Designing a minibinder against a Flavobacterium DUF2059 domain-containing protein

Target sequence: MKKKLLIMSMLFGVFSFSNAQSIGDLTKSANSTASKAASAATNSFDVAGIANQVMGLLSPKLKLSESQKPLVNSLVNELLNKKKNILPTAVSDKAGYASKMTAIRDLFPAKMKKIIKPEQYTALLGLLPKSASSPSVLTKMLY

Starting binder sequence: SNPLAGMSFEEQFRRPVYKPVLRALVRKVLAMQLKANGASKKLVRRARRTRRRAFREMDKMGPDELEEQIEGILNA

Structure prediction before any mutation:
């Protein structure tokens, strides 16, 4: 018996649903419940705190000028807010979440290229996380 | 050394989201089962025990395990 069925087997071990209509109602209710709970849970996604962490990495590593810092900070906050809005779908629509996060991962270096100098951009490329499992603070924004 | 070194950032972040979702799903499924089968004292007591056991198991799970449980319920 696979571990992935543990909770489900506990629940259905209590009672059985008697018809396909009850199963259909469960699926609709489960998806609605999951979406609502995910939205409530992601309200704790700390855009300001993560933005500060990202700027704490980027500013010294890229040697951002005083004129570049507010532009980079604005972009970081923009992308973190986009992620905050996408995050509730991570549970109910994993493919949709992955697609939208891929767009953010492409957008970040493209927009940074317009703000920073070529040597700073080369340094940025070396900082980008390569996977969702990367321990980088940038992973919090990009995956 | 970081005690979380074996866990990705996604794993460290996703757990706070997946756990409340799975808890809400467990509560909803049990409520629907009671509605469908009658809410006798015996069945209500049994549902509450099942909820407590499920929550204890979830407290032991990492984000990948929680995700698998959520998928199992959503695909039922």
């Amino acid at each position: 018996m696979k571990k992935k069925l543990l909770i489900m087997s506990m629940l259905f071990g209590v009672f059985s649903f008697s018809n396909a209509q009850s199963i259909g109602d469960l699926t609709k209710s489960a998806n609605s419940t999951a979406s609502k709970a995910a939205s409530a849970a992601t309200n704790s996604f700390d855009v300001a705190g993560i933005a500060n962490q990202v700027m704490g990495l980027l500013s010294p590593k890229l040697k951002l000028s005083e004129s570049q810092k507010p532009l980079v900070n604005s972009l970081v906050n923009e992308l973190l807010n986009k992620k905050k809005n996408i995050l509730p779908t991570a549970v109910s629509d994993k493919a949709g979440y992955a697609s939208k996060m891929t767009a953010i991962r492409d957008l970040f270096p493209a927009k940074m290229k317009k703000i920073i100098k070529p040597e700073q951009y080369t340094a940025l490329l070396g900082l980008l996380p390569k996977s969702a499992s990367s321990p980088s603070v940038l992973t919090k924004m990009l995956y | 050394s970081n005690p979380l070194a074996g866990m990705s950032f996604e794993e460290q972040f996703r757990r706070p989201v997946y756990k409340p979702v799975l808890r809400a799903l467990v509560r909803k499924v049990l409520a629907m089962q009671l509605k469908a089968n009658g809410a006798s004292k015996k069945l209500v007591r049994r549902a509450r025990r099942t909820r407590r056991r499920a929550f204890r198991e979830m407290d032991k799970m990492g984000p990948d395990e929680l995700e698998e449980q959520i998928e199992g319920i959503l695909n039922a």

All structures and binding effects described here are model predictions, and none is an experimental finding.

Design 1. Once the F13S+K28E variant is considered, binding is expected to decrease relative to the starting binder, the first incumbent. Both edits lie in the binder's first helix, where one removes an aromatic ring and the other reverses a charge. Neither binder can be placed reliably on the target, so contacts cannot explain the decline.

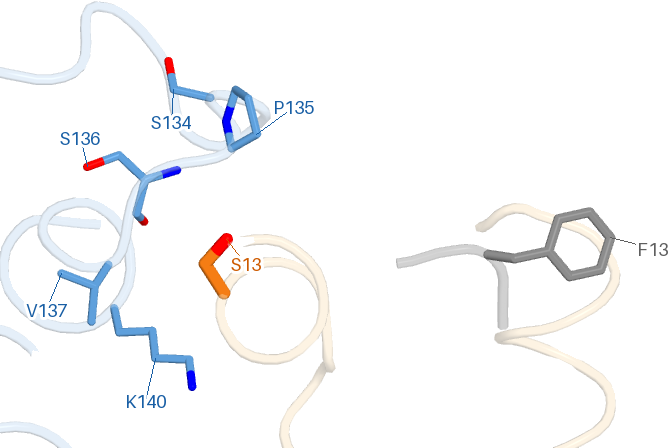
F13S near target Ser134 to Val137 and Lys140, with the old binder laid onto the new pose, the old side chain gray, the new one orange and target residues blue. Each close-up shows one of several predicted models, with close polar atoms joined by dashes; only those that persist from model to model count as bonds in the text.

Design 2. T50I leaves the binder's predicted hold on the target about as it was. In the second helix, isoleucine replaces a small hydroxyl-bearing residue and settles against target Met10 and Val14. These are suitable nonpolar partners, but the incumbent's pose is too uncertain for comparison, and the edit is not kept.

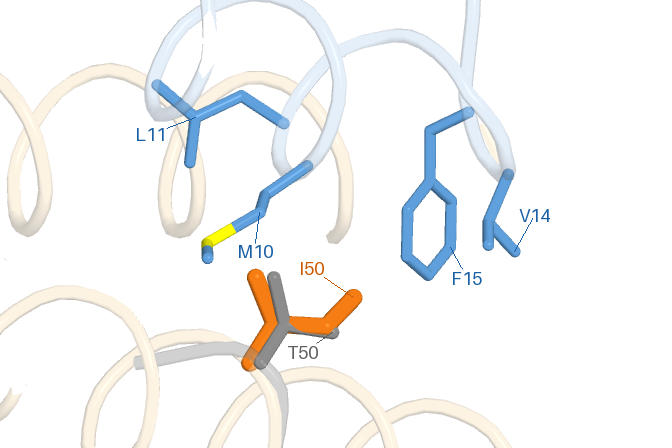
T50I with target Met10, Leu11, Val14 and Phe15.

Design 3. The binder with V29F+I73D is predicted to underperform the incumbent. The edits add bulk to the first helix and put a charge in place of a hydrophobic residue in the third. Either might disturb the helical bundle or its binding surface, but no dependable pose exists before or after to test the idea.

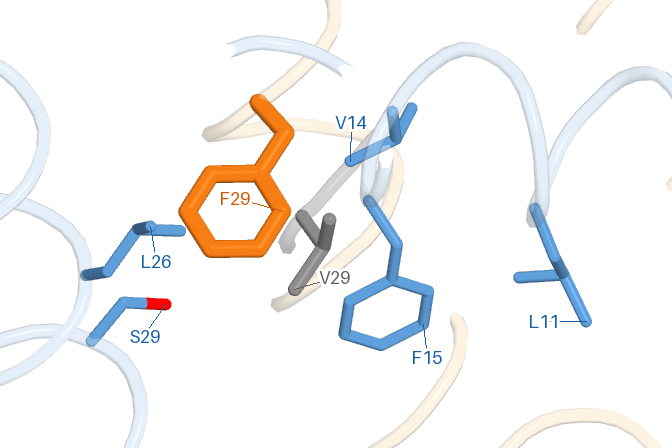
V29F with target Leu11, Val14, Phe15, Leu26 and Ser29.

Design 4. The edit under evaluation is L30F, and the result is modelled to bind about as tightly as the incumbent. The new first-helix ring rests on target Leu11 and Phe15, whereas the leucine had no reliable placement. The chemistry is compatible, yet it brings no evident advantage, and leucine stays.

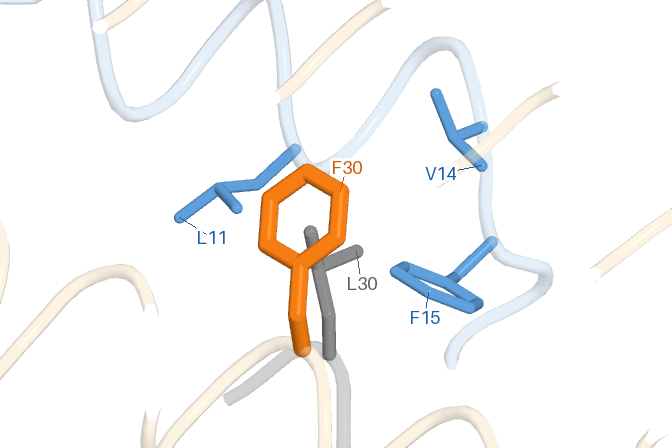
L30F with target Leu11, Val14 and Phe15.

Design 5. With A54V in place, the binder appears to match the incumbent in predicted binding. Valine adds two methyl groups to the second helix, but the docking remains uncertain and no contact can be assigned to either residue. Alanine is retained.

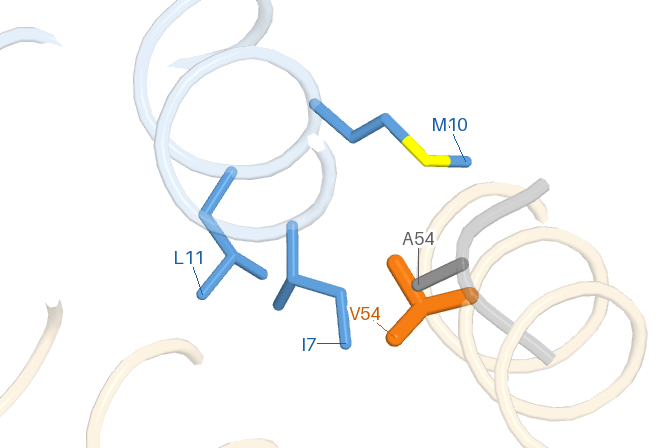
A54V with target Ile7, Met10 and Leu11.

Design 6. For the R53Y variant, binding is expected to stay level with the incumbent. Exchanging a positive charge for an aromatic ring in the second helix leaves the pose unresolved, and the edit is set aside.

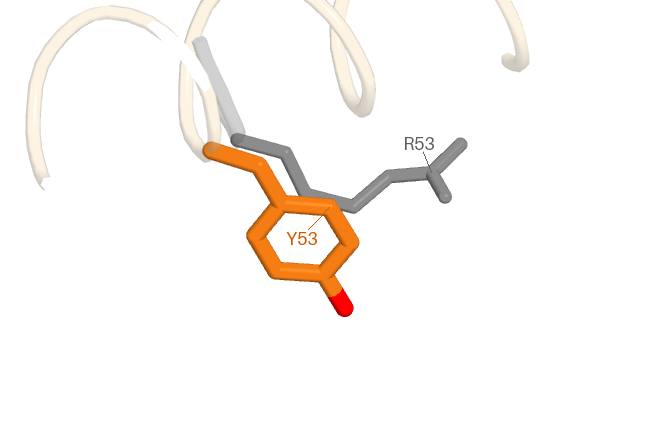
R53Y, with no target residue near enough to draw.

Design 7. S8H+L22Y leaves the computed grip on the target essentially unchanged. Histidine enters the loop ahead of the first helix and tyrosine enters the helix itself. The two rings do not settle the binder's position, and the starting sequence remains the incumbent.

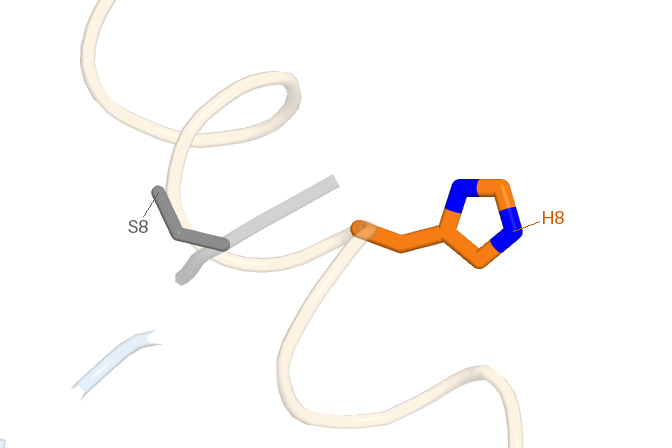
S8H, with the old binder laid onto the new pose and no target residue near enough to draw.

Design 8. The binder with P20A is predicted to outbind the incumbent by a wide margin. A definite pose emerges, although Ala20 itself only grazes target Thr33 and Ala37. The likely benefit lies in the backbone: proline lacks the amide hydrogen needed for helical hydrogen bonding, and alanine restores it. A more regular first helix could better present binder Phe13, Val17 and Leu25, which now all meet nonpolar target surface. This design becomes the incumbent.

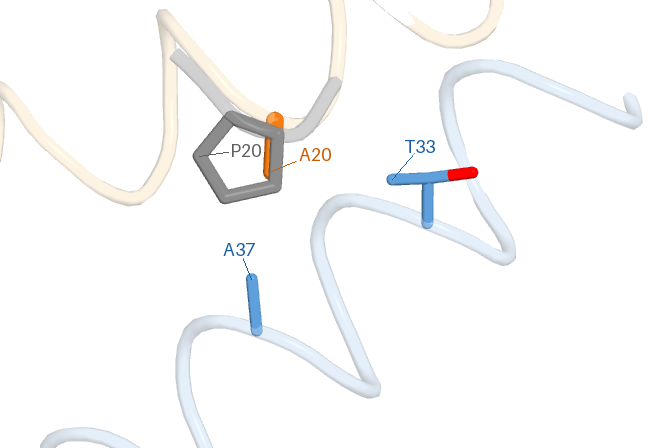
P20A with target Thr33 and Ala37, the old binder laid onto the new pose.

Design 9. Next comes R14Y+Y18F, which is modelled as a looser binder than the incumbent. In the first helix, Tyr14 keeps the arginine's contacts with target Ala90, Val91 and Lys94, removes a close pairing of positive charges, and hydrogen-bonds to the Ala90 backbone. Phe18, lacking a hydroxyl, gives up a hydrogen bond to the target's Val91 backbone and merely brushes Lys94. Binder Phe9, Glu10 and Phe13 each lose a contact as others form nearby. The losses may outweigh the relief of repulsion, but neither edit can be singled out.

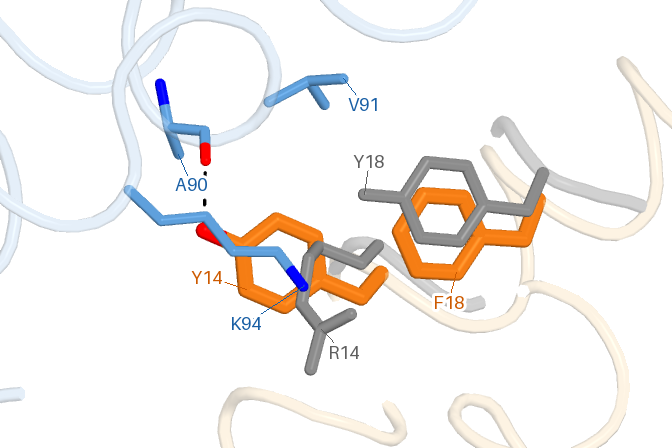
R14Y+Y18F with target Ala90, Val91 and Lys94.

Design 10. With F13L+L25F in place, the binder appears in the prediction to fall far short of the incumbent. Previously, binder Phe13 lay against target Ala41, Thr42, Leu87 and Val91, and binder Leu25 against target Leu26 and Ala30. After one side chain shrinks and the other grows, the pose is no longer dependable. Shape may matter as much as hydrophobicity along this helix, though the responsible edit is unknown.

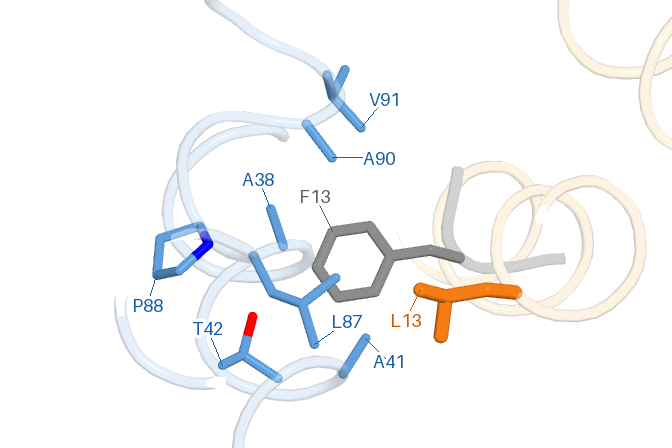
F13L with target Ala38, Ala41, Thr42, Leu87, Pro88, Ala90 and Val91.

Design 11. Once F13L+I73V is considered, binding is expected to drop steeply relative to the incumbent. Of the phenylalanine's four target partners, Leu13 retains only Leu87. In the third helix, Val73 still meets target Met8 but no longer reaches Leu11. Both shorter side chains plausibly leave hydrophobic surface uncovered. The recurrence of F13L in a large decline casts suspicion on it without isolating it.

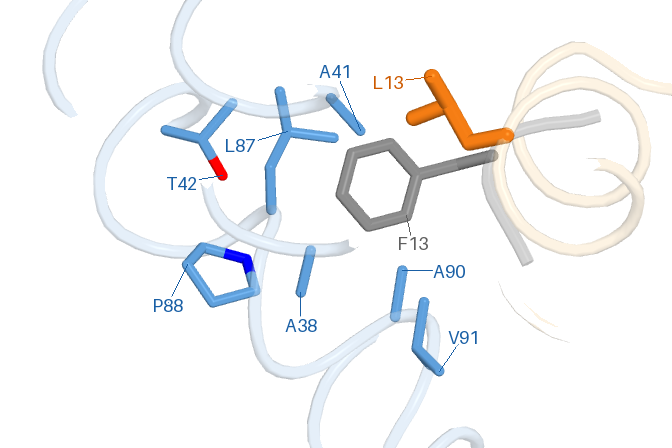
F13L with target Ala41, Thr42, Leu87, Val91 and their neighbors.

Design 12. M32S+E67Q leaves the predicted hold much as it was. In the first helix, Ser32 trades the methionine's contact with target Ser22 for one with Gln21 and a hydrogen bond to the Ala20 backbone. In the third, neutral Gln67 loses the glutamate's salt bridge to target Lys94, and several binder residues also leave target Leu11. The salt bridge seems dispensable, unless the new hydrogen bond compensates. Neither edit is kept.

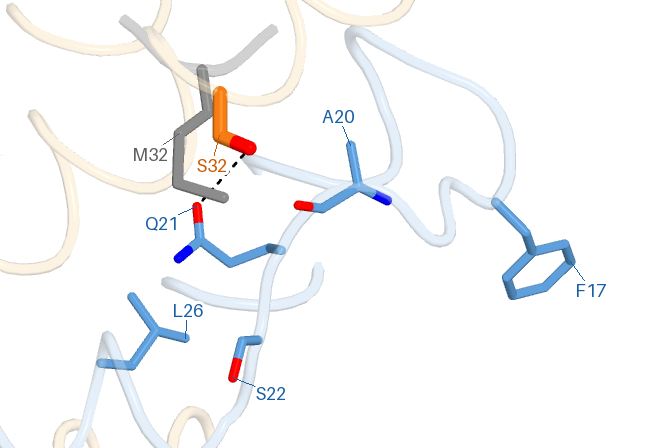
M32S with target Phe17, Ala20, Gln21, Ser22 and Leu26.

Design 13. The binder with Q69N is computed to match the incumbent. The shorter third-helix amide preserves hydrogen bonds to the backbone of target Lys3 and Ile7, adds one to Leu6, and still lies against Lys4 and Ile7. Either amide apparently serves this stretch of backbone, and glutamine stays.

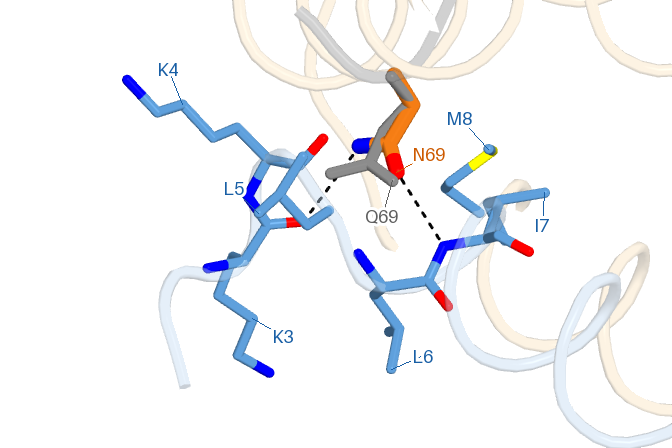
Q69N with target Lys3 through Met8.

Design 14. The pair under evaluation is V17L+E67D, and the modelled binder is much looser than the incumbent. Binder Val17 fitted among target Ala34, Ala37, Ala38 and Val91, but leucine keeps only the last two. The pose shifts, and binder Phe9, Glu10 and Phe13 each lose a partner. Since Asp67 preserves the salt bridge to target Lys94, the longer leucine is the likelier cause, though it is not tested alone.

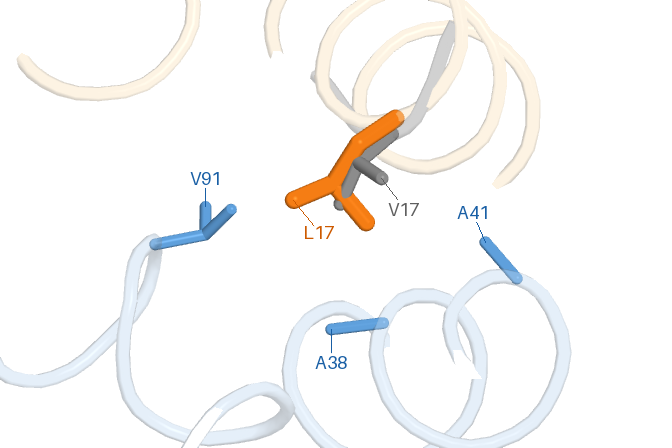
V17L with target Ala38, Ala41 and Val91, the old binder laid onto the new pose.

Design 15. With P16V+N37L in place, the binder appears to outbind the incumbent in the prediction. Neither original first-helix residue had a steady target contact. Now Val16 lightly touches target Ala41, and Leu37 rests on target Phe15. Binder Phe13 exchanges target Thr42 for Ala38 and Pro88, while binder Tyr18 swaps its hydrogen bond to target Val91 for nonpolar contact. Removing another proline may steady the helix, and leucine suits an aromatic partner, but their shares cannot be separated. Both edits pass into the new incumbent.

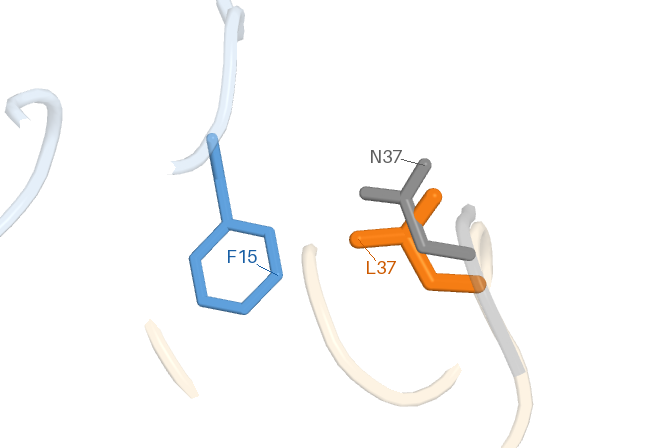
N37L with target Phe15.

Design 16. For F13T+V17I, binding is expected to decrease sharply relative to the incumbent. Ile17 keeps all the valine's target partners, whereas Thr13 only skims target Ala41 and Leu87 and abandons Ala38, Pro88 and Val91. Binder Phe9 and Leu43 also lose contacts. Removal of the ring is the more evident explanation and agrees with the earlier edits at position 13, although crowding by isoleucine is not excluded.

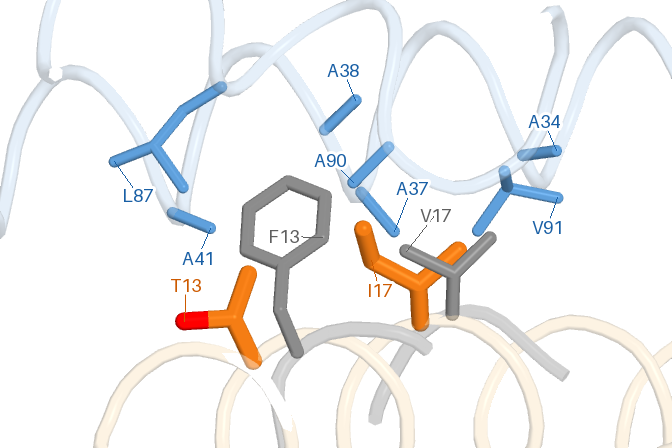
F13T+V17I with target Ala34, Ala37, Ala38, Ala41, Leu87, Ala90 and Val91.

Design 17. L37K leaves the predicted hold about where it was. Lysine gives up the leucine's contact with target Phe15 and makes only glancing contact with Gly13 and Val14. Binder Leu43 also leaves that target ring, while binder Val29 moves onto it. Position 37 thus seems not to need a hydrophobic residue, which hints that P16V mattered in Design 15 without proving it. Leucine is retained.

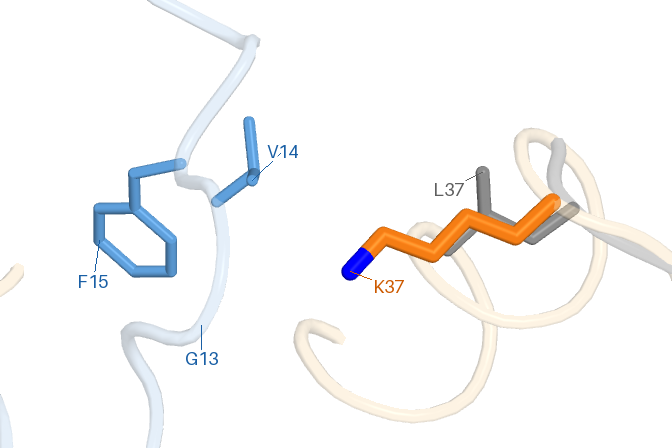
L37K with target Gly13, Val14 and Phe15.

Design 18. The binder with V17R is predicted to underperform the incumbent severely. The valine's contacts with target Ala34, Ala37, Ala38 and Val91 give way to an unreliable pose. This nonpolar site probably offers neither room for arginine nor a partner for its charge. Here a single edit shows the position's sensitivity, consistent with the declines that accompanied leucine and isoleucine.

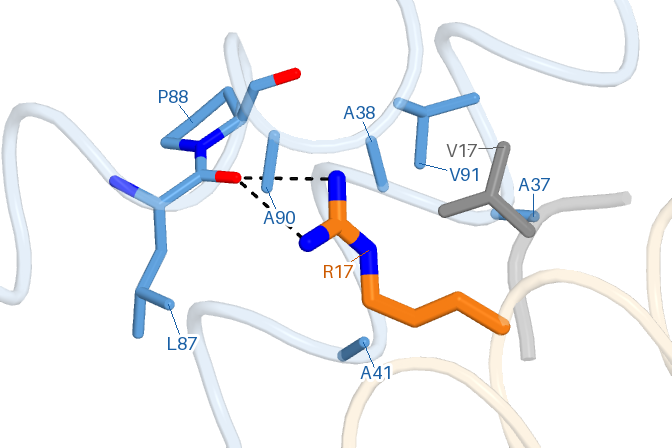
V17R with target Ala37, Ala38, Ala41, Leu87, Pro88, Ala90 and Val91.

Design 19. The edit being evaluated is L74Y, and the result is modelled as a far looser binder than the incumbent. In the third helix, tyrosine keeps the leucine's contact with target Leu26, adds Thr27, and hydrogen-bonds to the backbone of both. Yet binder Phe9, Tyr18 and Lys28 lose contacts with target Lys83, Val91 and Asp25, respectively. The larger ring may unsettle the first helix, but the contacts do not fully explain so large a decline.

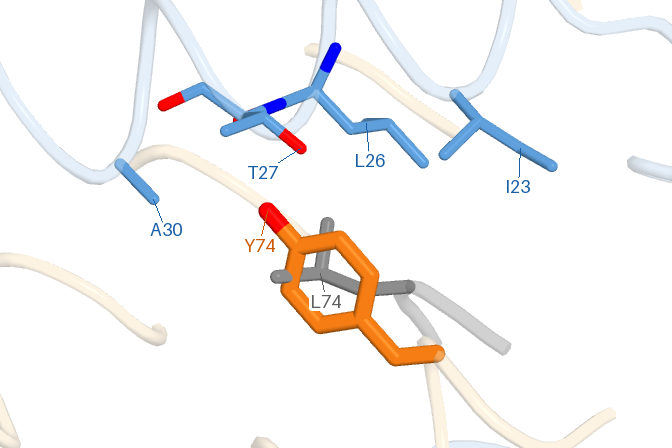
L74Y with target Ile23, Leu26, Thr27 and Ala30.

The best binder overall is Design 15, which carries P16V+P20A+N37L. It is predicted to bind far better than the starting sequence and has a well-defined modelled interface.

Final binder sequence: SNPLAGMSFEEQFRRVVYKAVLRALVRKVLAMQLKALGASKKLVRRARRTRRRAFREMDKMGPDELEEQIEGILNA

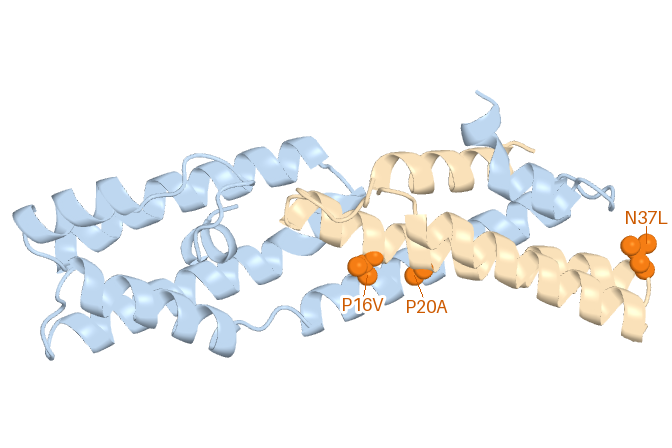
The final complex, with the target pale blue, the binder pale orange and the side chains changed by P16V+P20A+N37L as orange spheres.

For this target, the predictions favor a first helix free of proline at positions 16 and 20, with the clearest evidence for alanine at 20. On that helix they favor a large aromatic ring at 13, spanning target Ala38, Ala41, Leu87, Pro88 and Val91, and a compact valine at 17 against the target's alanine-rich surface. Binder Phe9, Val21, Leu25 and Val29 extend the nonpolar face, though none is tested alone.

The other two helices meet the target's hydrophobic N-terminal segment. Here the predictions favor keeping binder Ile73 against target Met8 and Leu11, although it was changed only in pairs, and an amide at 69 for backbone hydrogen bonds. Leucine is preferred to tyrosine at 74, beside target Leu26. Position 37 accepts leucine or lysine, and the salt bridge from 67 appears optional. The changes to avoid are a smaller side chain at 13, bulk or charge at 17, and new hydrogen bonds gained at the expense of the surrounding fit.